A binder at this site has to meet two kinds of chemistry at once: a helical face with exposed valine and methionine side chains, and neighboring loops where glycine exposes the backbone and arginine supplies positive charge. The target is a putative restriction endonuclease domain-containing protein, possibly a single domain of it, and the binder is a 65-residue minibinder with two helices. Every structure and outcome here reflects how a prediction model sees the interface, and none comes from an experiment.

Target sequence: MRNAQTVAEPAPRRDGRRYEVMDGRLQVTGTQPPLHHTAVVALMVKLKHAAPPNLRVAVGSLDFRPTPPHTLRPDLLVCRTADAGLRHTTRLLVAVEVLSPSTRITDVVHKRAQYERFAVPSYWLLDPDRQELTVLELAEAHYVCTAVVQADEAHTVSQPFPLTLTPAELTG

Starting binder sequence: MSFREGLPELGRALSIFLSAREYFVDVRDNSDDGDAADRAERRVDELEGAFDFLVDAFLDRFYGR

In silico complex, binder last:
């Protein structure tokens, strides 16, 4: 009852904040710091440069809607071009969250569980403050951490395509 | 301008794009006025195209596409 009236009121929605729906609950994320956005675009350009033409790299233009009523908005996603609808996709190859102090718990705990639940093959956590990239890959329905890449260390992922990443190059 | 100097500017463009997109998506999804929702949808398309153009220009400049 309170949810219908309070959640239905549109006041903070028109403030440019990110709104996600996970397990029927509304999650609101505030404005992210410049370091966060710089890391997102650094990874985006590296992925877009290397991506084969049948894959789409998206930042903010596609929602992930695996099944109603879930709407997740990873900082960056990779999907097959054929799976990308106009505004959303039901399938991802990779979800990426760029960590910030305000979103760390949500990204590490709640969104990890959601991406795992919906069988997203790979989930990356990029921490610009620590210059650290964590790579989780789905194995038998559960994420296994396959890499924690430090600062100047170069690491090659095989999913979604072969790509060498050095966290120091992705963070300012 | 170098690659590293350009990243913060592209990041600022992303921030503006995301805020504007969320605004117009909200208008699209929650407007009682069908014409307003249609205009908001077109505005989202224009914003996405403008950001894609900036990204492509960045890639062309620094990766030789």
């Amino acid at each position: 009852m309170r949810n219908a009236q309070t959640v239905a009121e549109p006041a903070p929605r028109r403030d440019g904040r990110r709104y996600e729906v996970m397990d029927g609950r509304l999650q609101v994320t505030g404005t992210q710091p410049p370091l966060h956005h710089t890391a997102v675009v650094a990874l985006m350009v590296k992925l877009k440069h290397a991506a084969p033409p049948n894959l789409r790299v998206a930042v903010g233009s596609l929602d992930f809607r695996p099944t109603p009523p879930h709407t997740l908005r990873p900082d960056l996603l990779v999907c097959r071009t054929a799976d990308a609808g106009l505004r959303h996709t039901t399938r991802l190859l990779v979800a990426v969250e760029v960590l910030s102090p305000s979103t760390r718990i949500t990204d590490v705990v709640h969104k990890r569980a959601q991406y795992e639940r919906f069988a997203v093959p790979s989930y990356w956590l990029l921490d610009p403050d620590r210059q650290e990239l964590t790579v989780l890959e789905l194995a038998e329905a559960h994420y296994v951490c396959t890499a924690v890449v430090q600062a100047d260390e170069a690491h090659t992922v095989s999913q979604p395509f072969p790509l060498t990443l050095t966290p120091a190059e992705l963070t300012g | 301008m170098s690659f590293r100097e350009g990243l913060p500017e592209l990041g600022r463009a992303l921030s503006i794009f995301l805020s504007a997109r969320e605004y117009f998506v909200d208008v699209r999804d929650n407007s009682d006025d069908g014409d307003a929702a249609d205009r908001a949808e077109r505005r989202v398309d224009e914003l996405e195209g403008a950001f894609d153009f900036l990204v492509d220009a960045f890639l062309d400049r620094f990766y030789g596409r």

Each step mutates the running best, initially the starting binder, and is compared with it. A mutation is carried forward only where stated.

The first step combines F3Y and V55A, and predicted binding is reduced. In the binder's N-terminal loop, tyrosine rests on target V45 as phenylalanine did. In helix 2, alanine keeps the valine's contact with target M44 but no longer reaches target K48. Thinner nonpolar coverage is a plausible cause, although the two mutations cannot be separated.

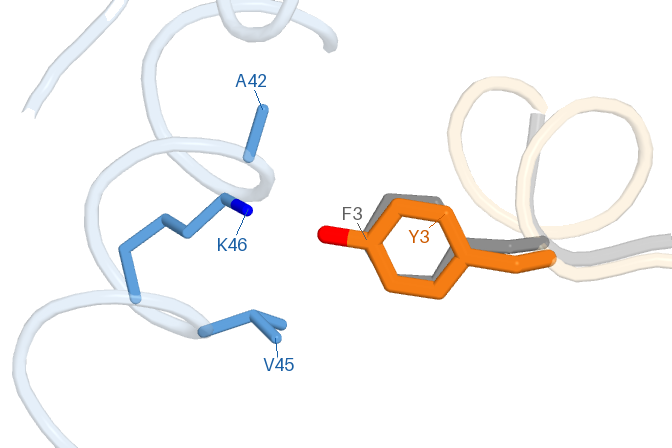
F3Y near target A42, V45 and K46, with the old side chain in gray, the new one in orange and target residues in blue. Throughout, dashed lines are the polar contacts of just the one model drawn; the text counts only contacts that most of the models share.

With E41D, in helix 2, predicted affinity decreases. The aspartate retains the salt bridge to target R87 and adds a backbone hydrogen bond to it. The contacts therefore do not explain the decline, though aspartate is generally less favorable than glutamate in a helix.

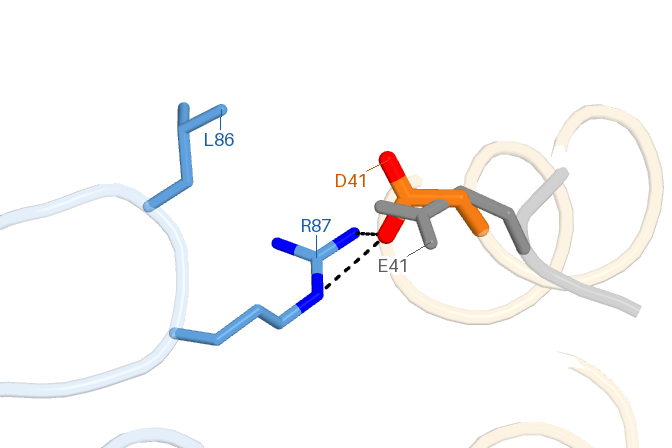
E41D beside target L86 and R87.

When L14G and V44E are made together, computed binding goes down sharply. Binder L14, in helix 1, lies against target H37, V40, V41 and V59, whereas glycine only grazes V41, and the binder shifts on the target. Position 44 goes from brushing target R87 to having no stable partner. Emptying a nonpolar site is probably costly, but the new glutamate may also contribute.

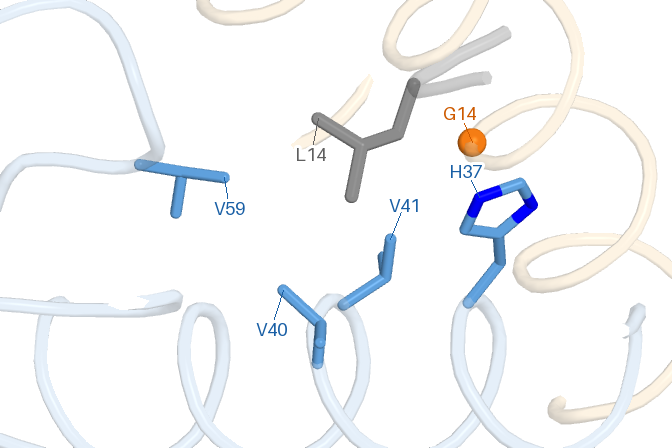
L14G with target H37, V40, V41 and V59.

The next step is E48K, in helix 2, and predicted binding is improved. Lysine keeps the contact with target S61 while giving up the glutamate's salt bridge to target R87. Elsewhere, binder F3 gains target K46, binder L7 gains target T38 and binder F17 gains target G60, and binder R28 no longer sits close to the like charge of R87. These wider adjustments seem to outweigh the lost ion pair. The E48K variant becomes the running best.

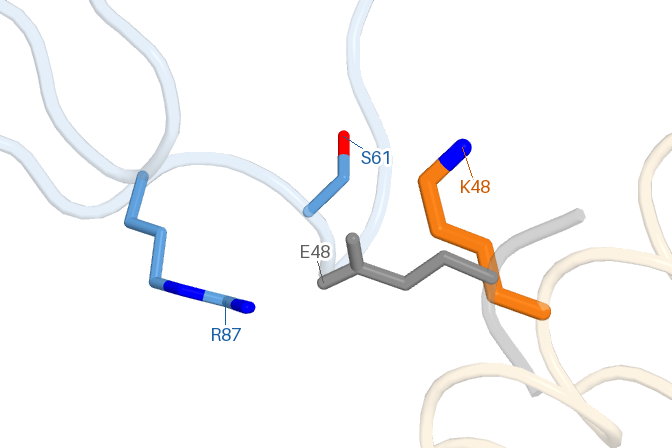
E48K with target S61 and R87.

Y63L, near the end of helix 2, is predicted to be harmful. Leucine still meets target H49, but the pose changes, and binder E22 comes against target G16 and R17. A flat aromatic ring may seat against the histidine better than a branched aliphatic chain does.

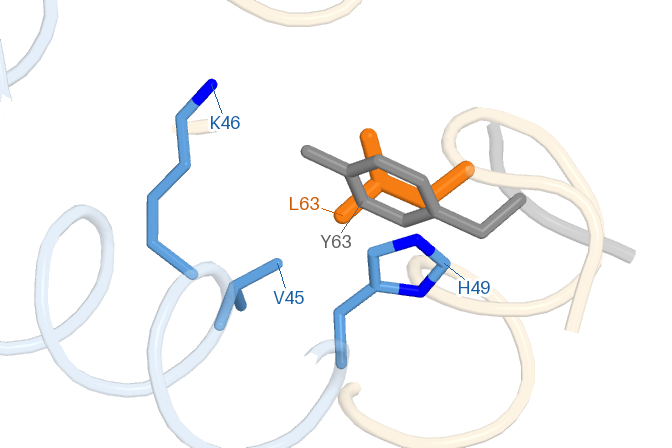
Y63L near target V45, K46 and H49.

After E22S, in helix 1, predicted binding is essentially unchanged. The glutamate makes only glancing contact with target R73, and serine instead forms a hydrogen bond to the backbone of target R17. Either polar arrangement appears acceptable, and the running best keeps E22.

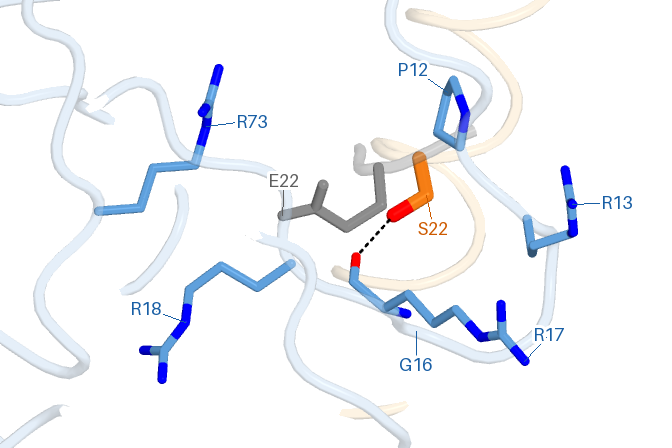
E22S among target P12, R13, G16, R17, R18 and R73.

Pairing L7G with Y63L lowers predicted affinity greatly. The model can no longer place the binder reliably, so the variant's contacts cannot be read. Beforehand, binder L7 in helix 1 covers target T38 and A42, and binder Y63 meets target H49. Since Y63L alone costs less, the added damage likely comes from glycine, which removes a nonpolar side chain and can loosen the helix.

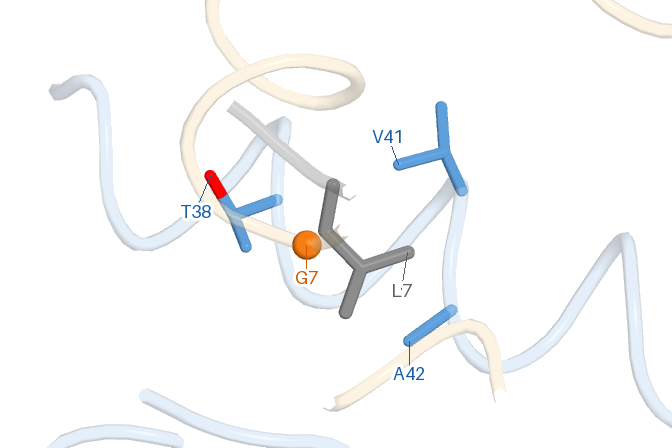
L7G, with the variant overlaid on the earlier design's pose, near target T38, V41 and A42.

L7V with Y23I, both in helix 1, is predicted to be harmless. Valine preserves the contacts with target T38 and A42, and binder F3 also reaches A42. Isoleucine gives up the tyrosine's contact with target P10 and only skims target R13. Position 7 thus seems to accept a smaller side chain that still covers the same patch. Neither mutation is carried forward.

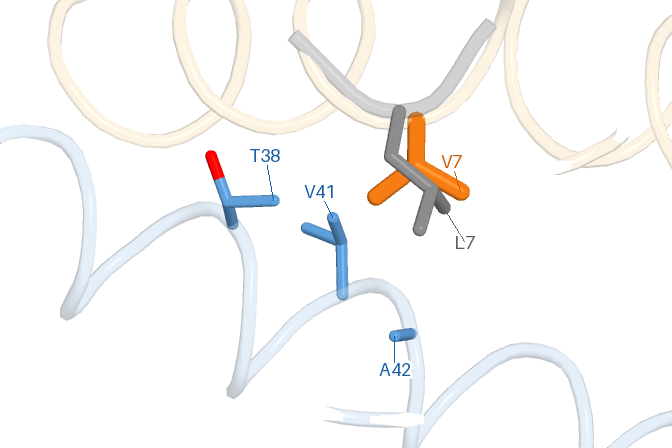
L7V with target T38, V41 and A42.

S19K and V25L come next, again in helix 1, and computed binding goes up. Serine has no lasting target contact, whereas the longer lysine reaches target G16. Leucine, like valine, remains at the fringe of target R73. Binder E22 gains target R17, and binder R4 moves its hydrogen bond from the backbone of target A168 to that of E169. Better coverage of the loop around G16 may help, as may the greater helix propensity of both new residues, but neither mutation is tested alone. Both join E48K in the running best.

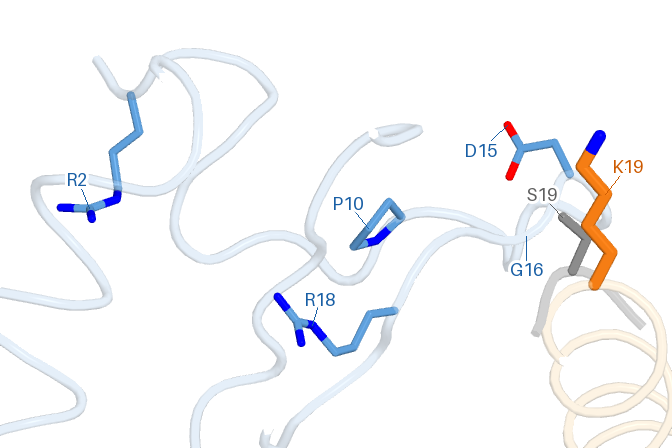
S19K near target R2, P10, D15, G16 and R18.

Under Y63P, predicted binding is reduced. Proline hardly reaches target H49, although binder F62 gains a backbone hydrogen bond to that histidine, and binder D26 loses target P12. As with leucine, the result suggests a preference for the aromatic ring, and proline may also distort the end of the helix.

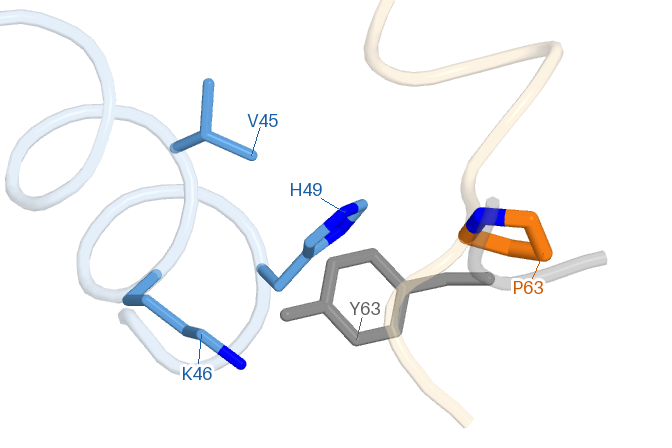
Y63P near target V45, K46 and H49.

R21K keeps a positive charge in helix 1, and predicted affinity decreases. The arginine lies against target G60, donates a hydrogen bond to its backbone and forms a salt bridge with target D63, while sitting near the like charge of target R73. Of these, lysine retains only the hydrogen bond. The broad guanidinium group can probably serve G60 and D63 together in a way that a single amine cannot.

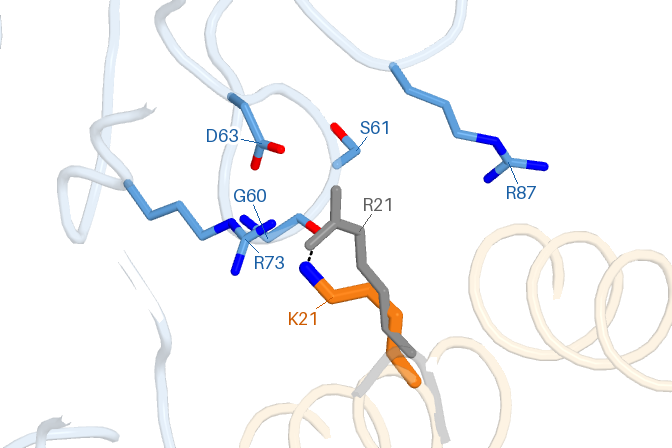
R21K with target G60, S61, D63, R73 and R87.

For L25W together with L59K, computed binding goes down. Tryptophan makes fuller contact with target R73, and lysine in helix 2 retains the leucine's neighbors, target V45, K48 and H49. Binder D56 gains a salt bridge to target K48 and binder Y63 a hydrogen bond to target K46, but the salt bridge between binder R21 and target D63 is among the contacts lost. A charge beside a valine and a lysine may be unfavorable, or the bulky indole may disturb R21; this step cannot distinguish the two.

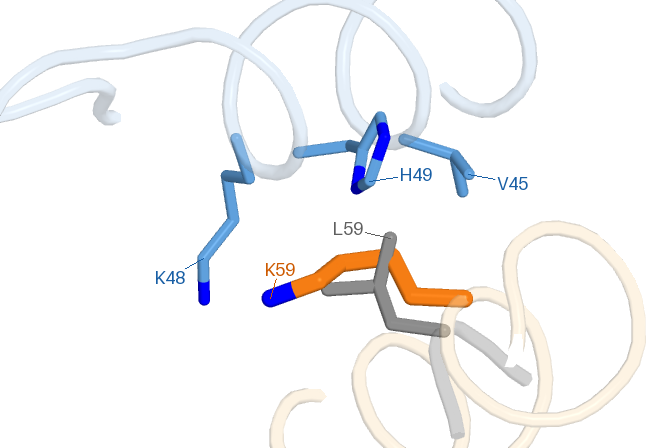
L59K with target V45, K48 and H49.

F17V, in helix 1, is predicted to be very harmful. The phenylalanine lies across target G60 and S61, where glycine leaves the backbone accessible to a flat ring. Valine finds no consistent partner, the binder changes position, and binder L14 loses target H37, V40 and V41. The ring therefore appears to help set the register of the whole helix.

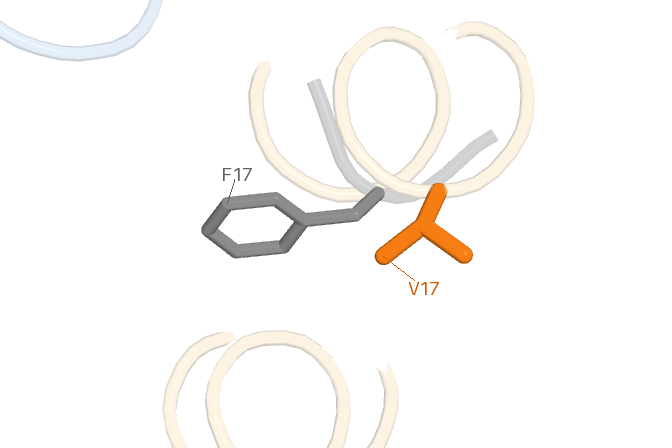
F17V, with the old binder overlaid on the new pose and no target residue close enough to be drawn.

With V44G, in helix 2, predicted affinity decreases steeply. Neither residue holds a stable contact with the target, so direct interactions do not account for the result. Distant contacts rearrange, with binder F3 leaving target V45 and K46 and binder R4 losing target E169. Valine may support the binder's own fold, which would also be compatible with the earlier result for the variant containing V44E.

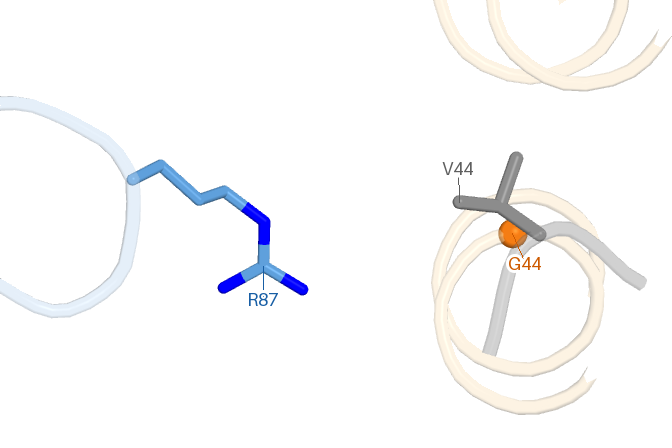
V44G near target R87.

D26S leaves predicted binding about the same. This helix 1 aspartate rests against target P12, and serine makes only faint contact with P12 and R13. The position seems peripheral, with little need for a negative charge, and the running best retains D26.

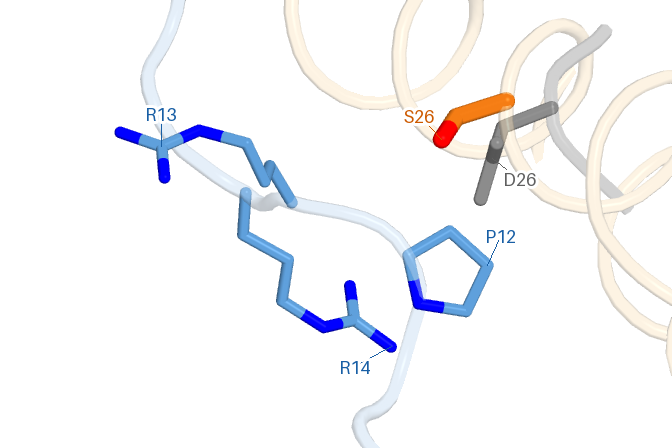
D26S beside target P12, R13 and R14.

The step combining L10Q and E22F sends computed binding far down, and no dependable pose emerges. In the running best, binder L10 covers target V41 and binder E22 lies along target G16 and R17. The mutations put a polar amide at a nonpolar contact and a large ring at a polar one. Either could be responsible, since the earlier tolerance of serine at position 22 says little about phenylalanine.

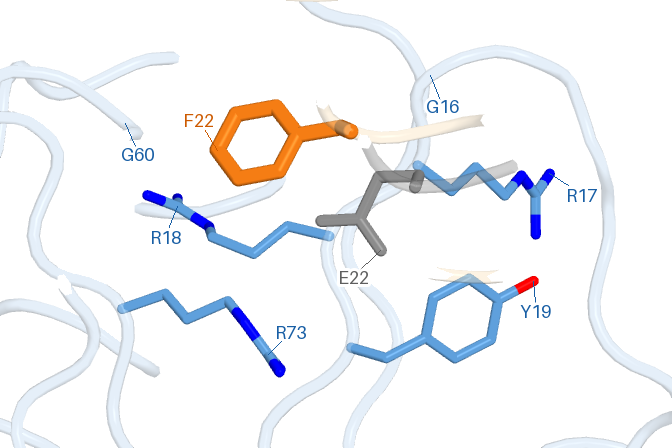
E22F, with the variant overlaid on the earlier design's pose, near target G16, R17, R18, Y19, G60 and R73.

When K48N accompanies Y63V, predicted binding is strongly reduced. Asparagine still touches target S61 and removes the lysine's like-charge pairing with target R56, and valine still touches target H49. However, binder F3, L7 and F17 lose target K46, V41 and G60, respectively, and new salt bridges from binder D29 to target R13 and binder D56 to target K48 do not compensate. The result fits the other replacements of Y63, but the share due to K48N is unknown.

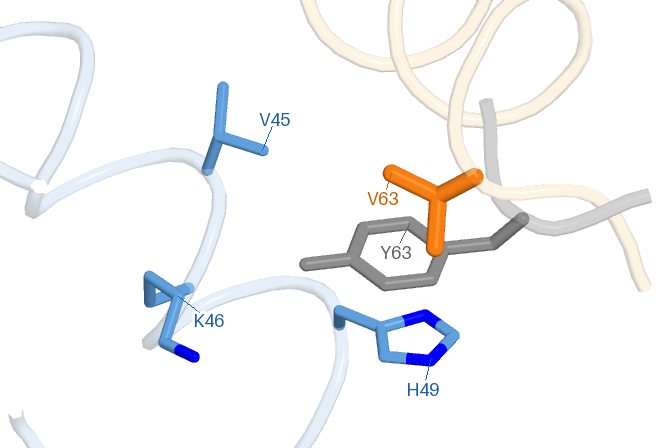
Y63V near target V45, K46 and H49.

V55Q is predicted to be harmful. Glutamine stays against target M44 and replaces the valine's nonpolar contact with target K48 by a hydrogen bond. Meanwhile, binder R21 loses its salt bridge to target D63, and binder F3 and R4 lose target K46 and E169. Taken with the variant containing V55A, this suggests that the site prefers a nonpolar side chain large enough to span both M44 and K48.

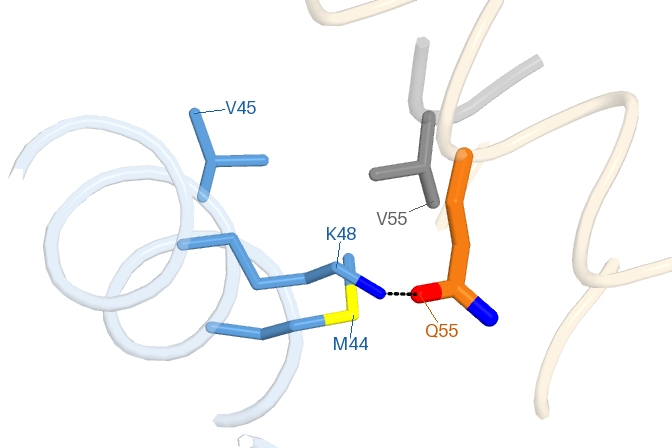
V55Q with target M44, V45 and K48.

With F17M and L25R together, predicted affinity falls substantially. Methionine gives up target G60 and S61 and only brushes target V59, while arginine brings a positive charge close to target R73. Loss of the ring echoes F17V, and electrostatic repulsion may add to the cost.

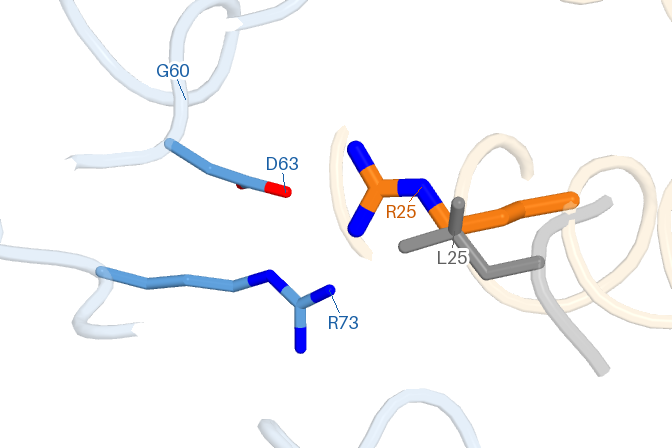
L25R near target G60, D63 and R73.

The best design overall carries S19K, V25L and E48K. Its predicted binding is greatly improved over that of the starting binder, and its interface is modelled with confidence.

Final binder sequence: MSFREGLPELGRALSIFLKAREYFLDVRDNSDDGDAADRAERRVDELKGAFDFLVDAFLDRFYGR

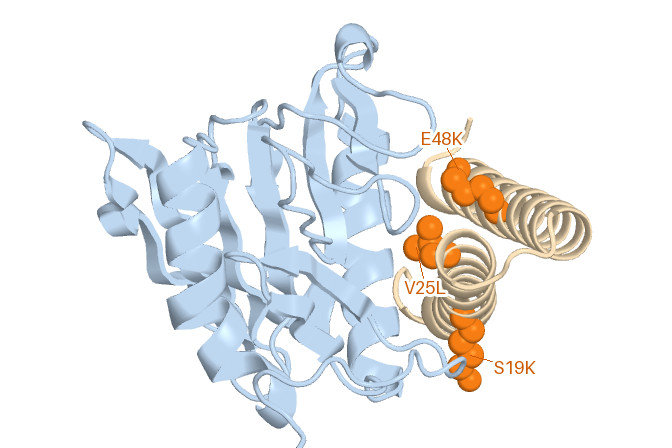
The whole final complex, with the target in pale blue, the binder in pale orange and the side chains that differ from the start as orange spheres.

The predictions favor a binder that covers the target helix from H37 to H49 with nonpolar side chains, supplied here by F3, L7, L10, L14, F51, V55, F58 and L59. The evidence for several of these comes only from paired mutations, and F51 and F58 are untested. Mutations made alone support an aromatic ring at binder position 17 over target G60 and S61, another at 63 against target H49, arginine at 21 between target G60 and D63, and glutamate over aspartate at 41 beside target R87. Lysine is favored over glutamate at binder position 48, and K19 and L25 are favored as a pair, while positions 22 and 26 tolerate serine.

The predictions disfavor shrinking the aromatic anchors, placing polar groups on the nonpolar face and introducing glycine into the helices, even at a position such as 44 that has no stable target contact. They also suggest that an added hydrogen bond or salt bridge is of little value when it comes at the expense of established packing.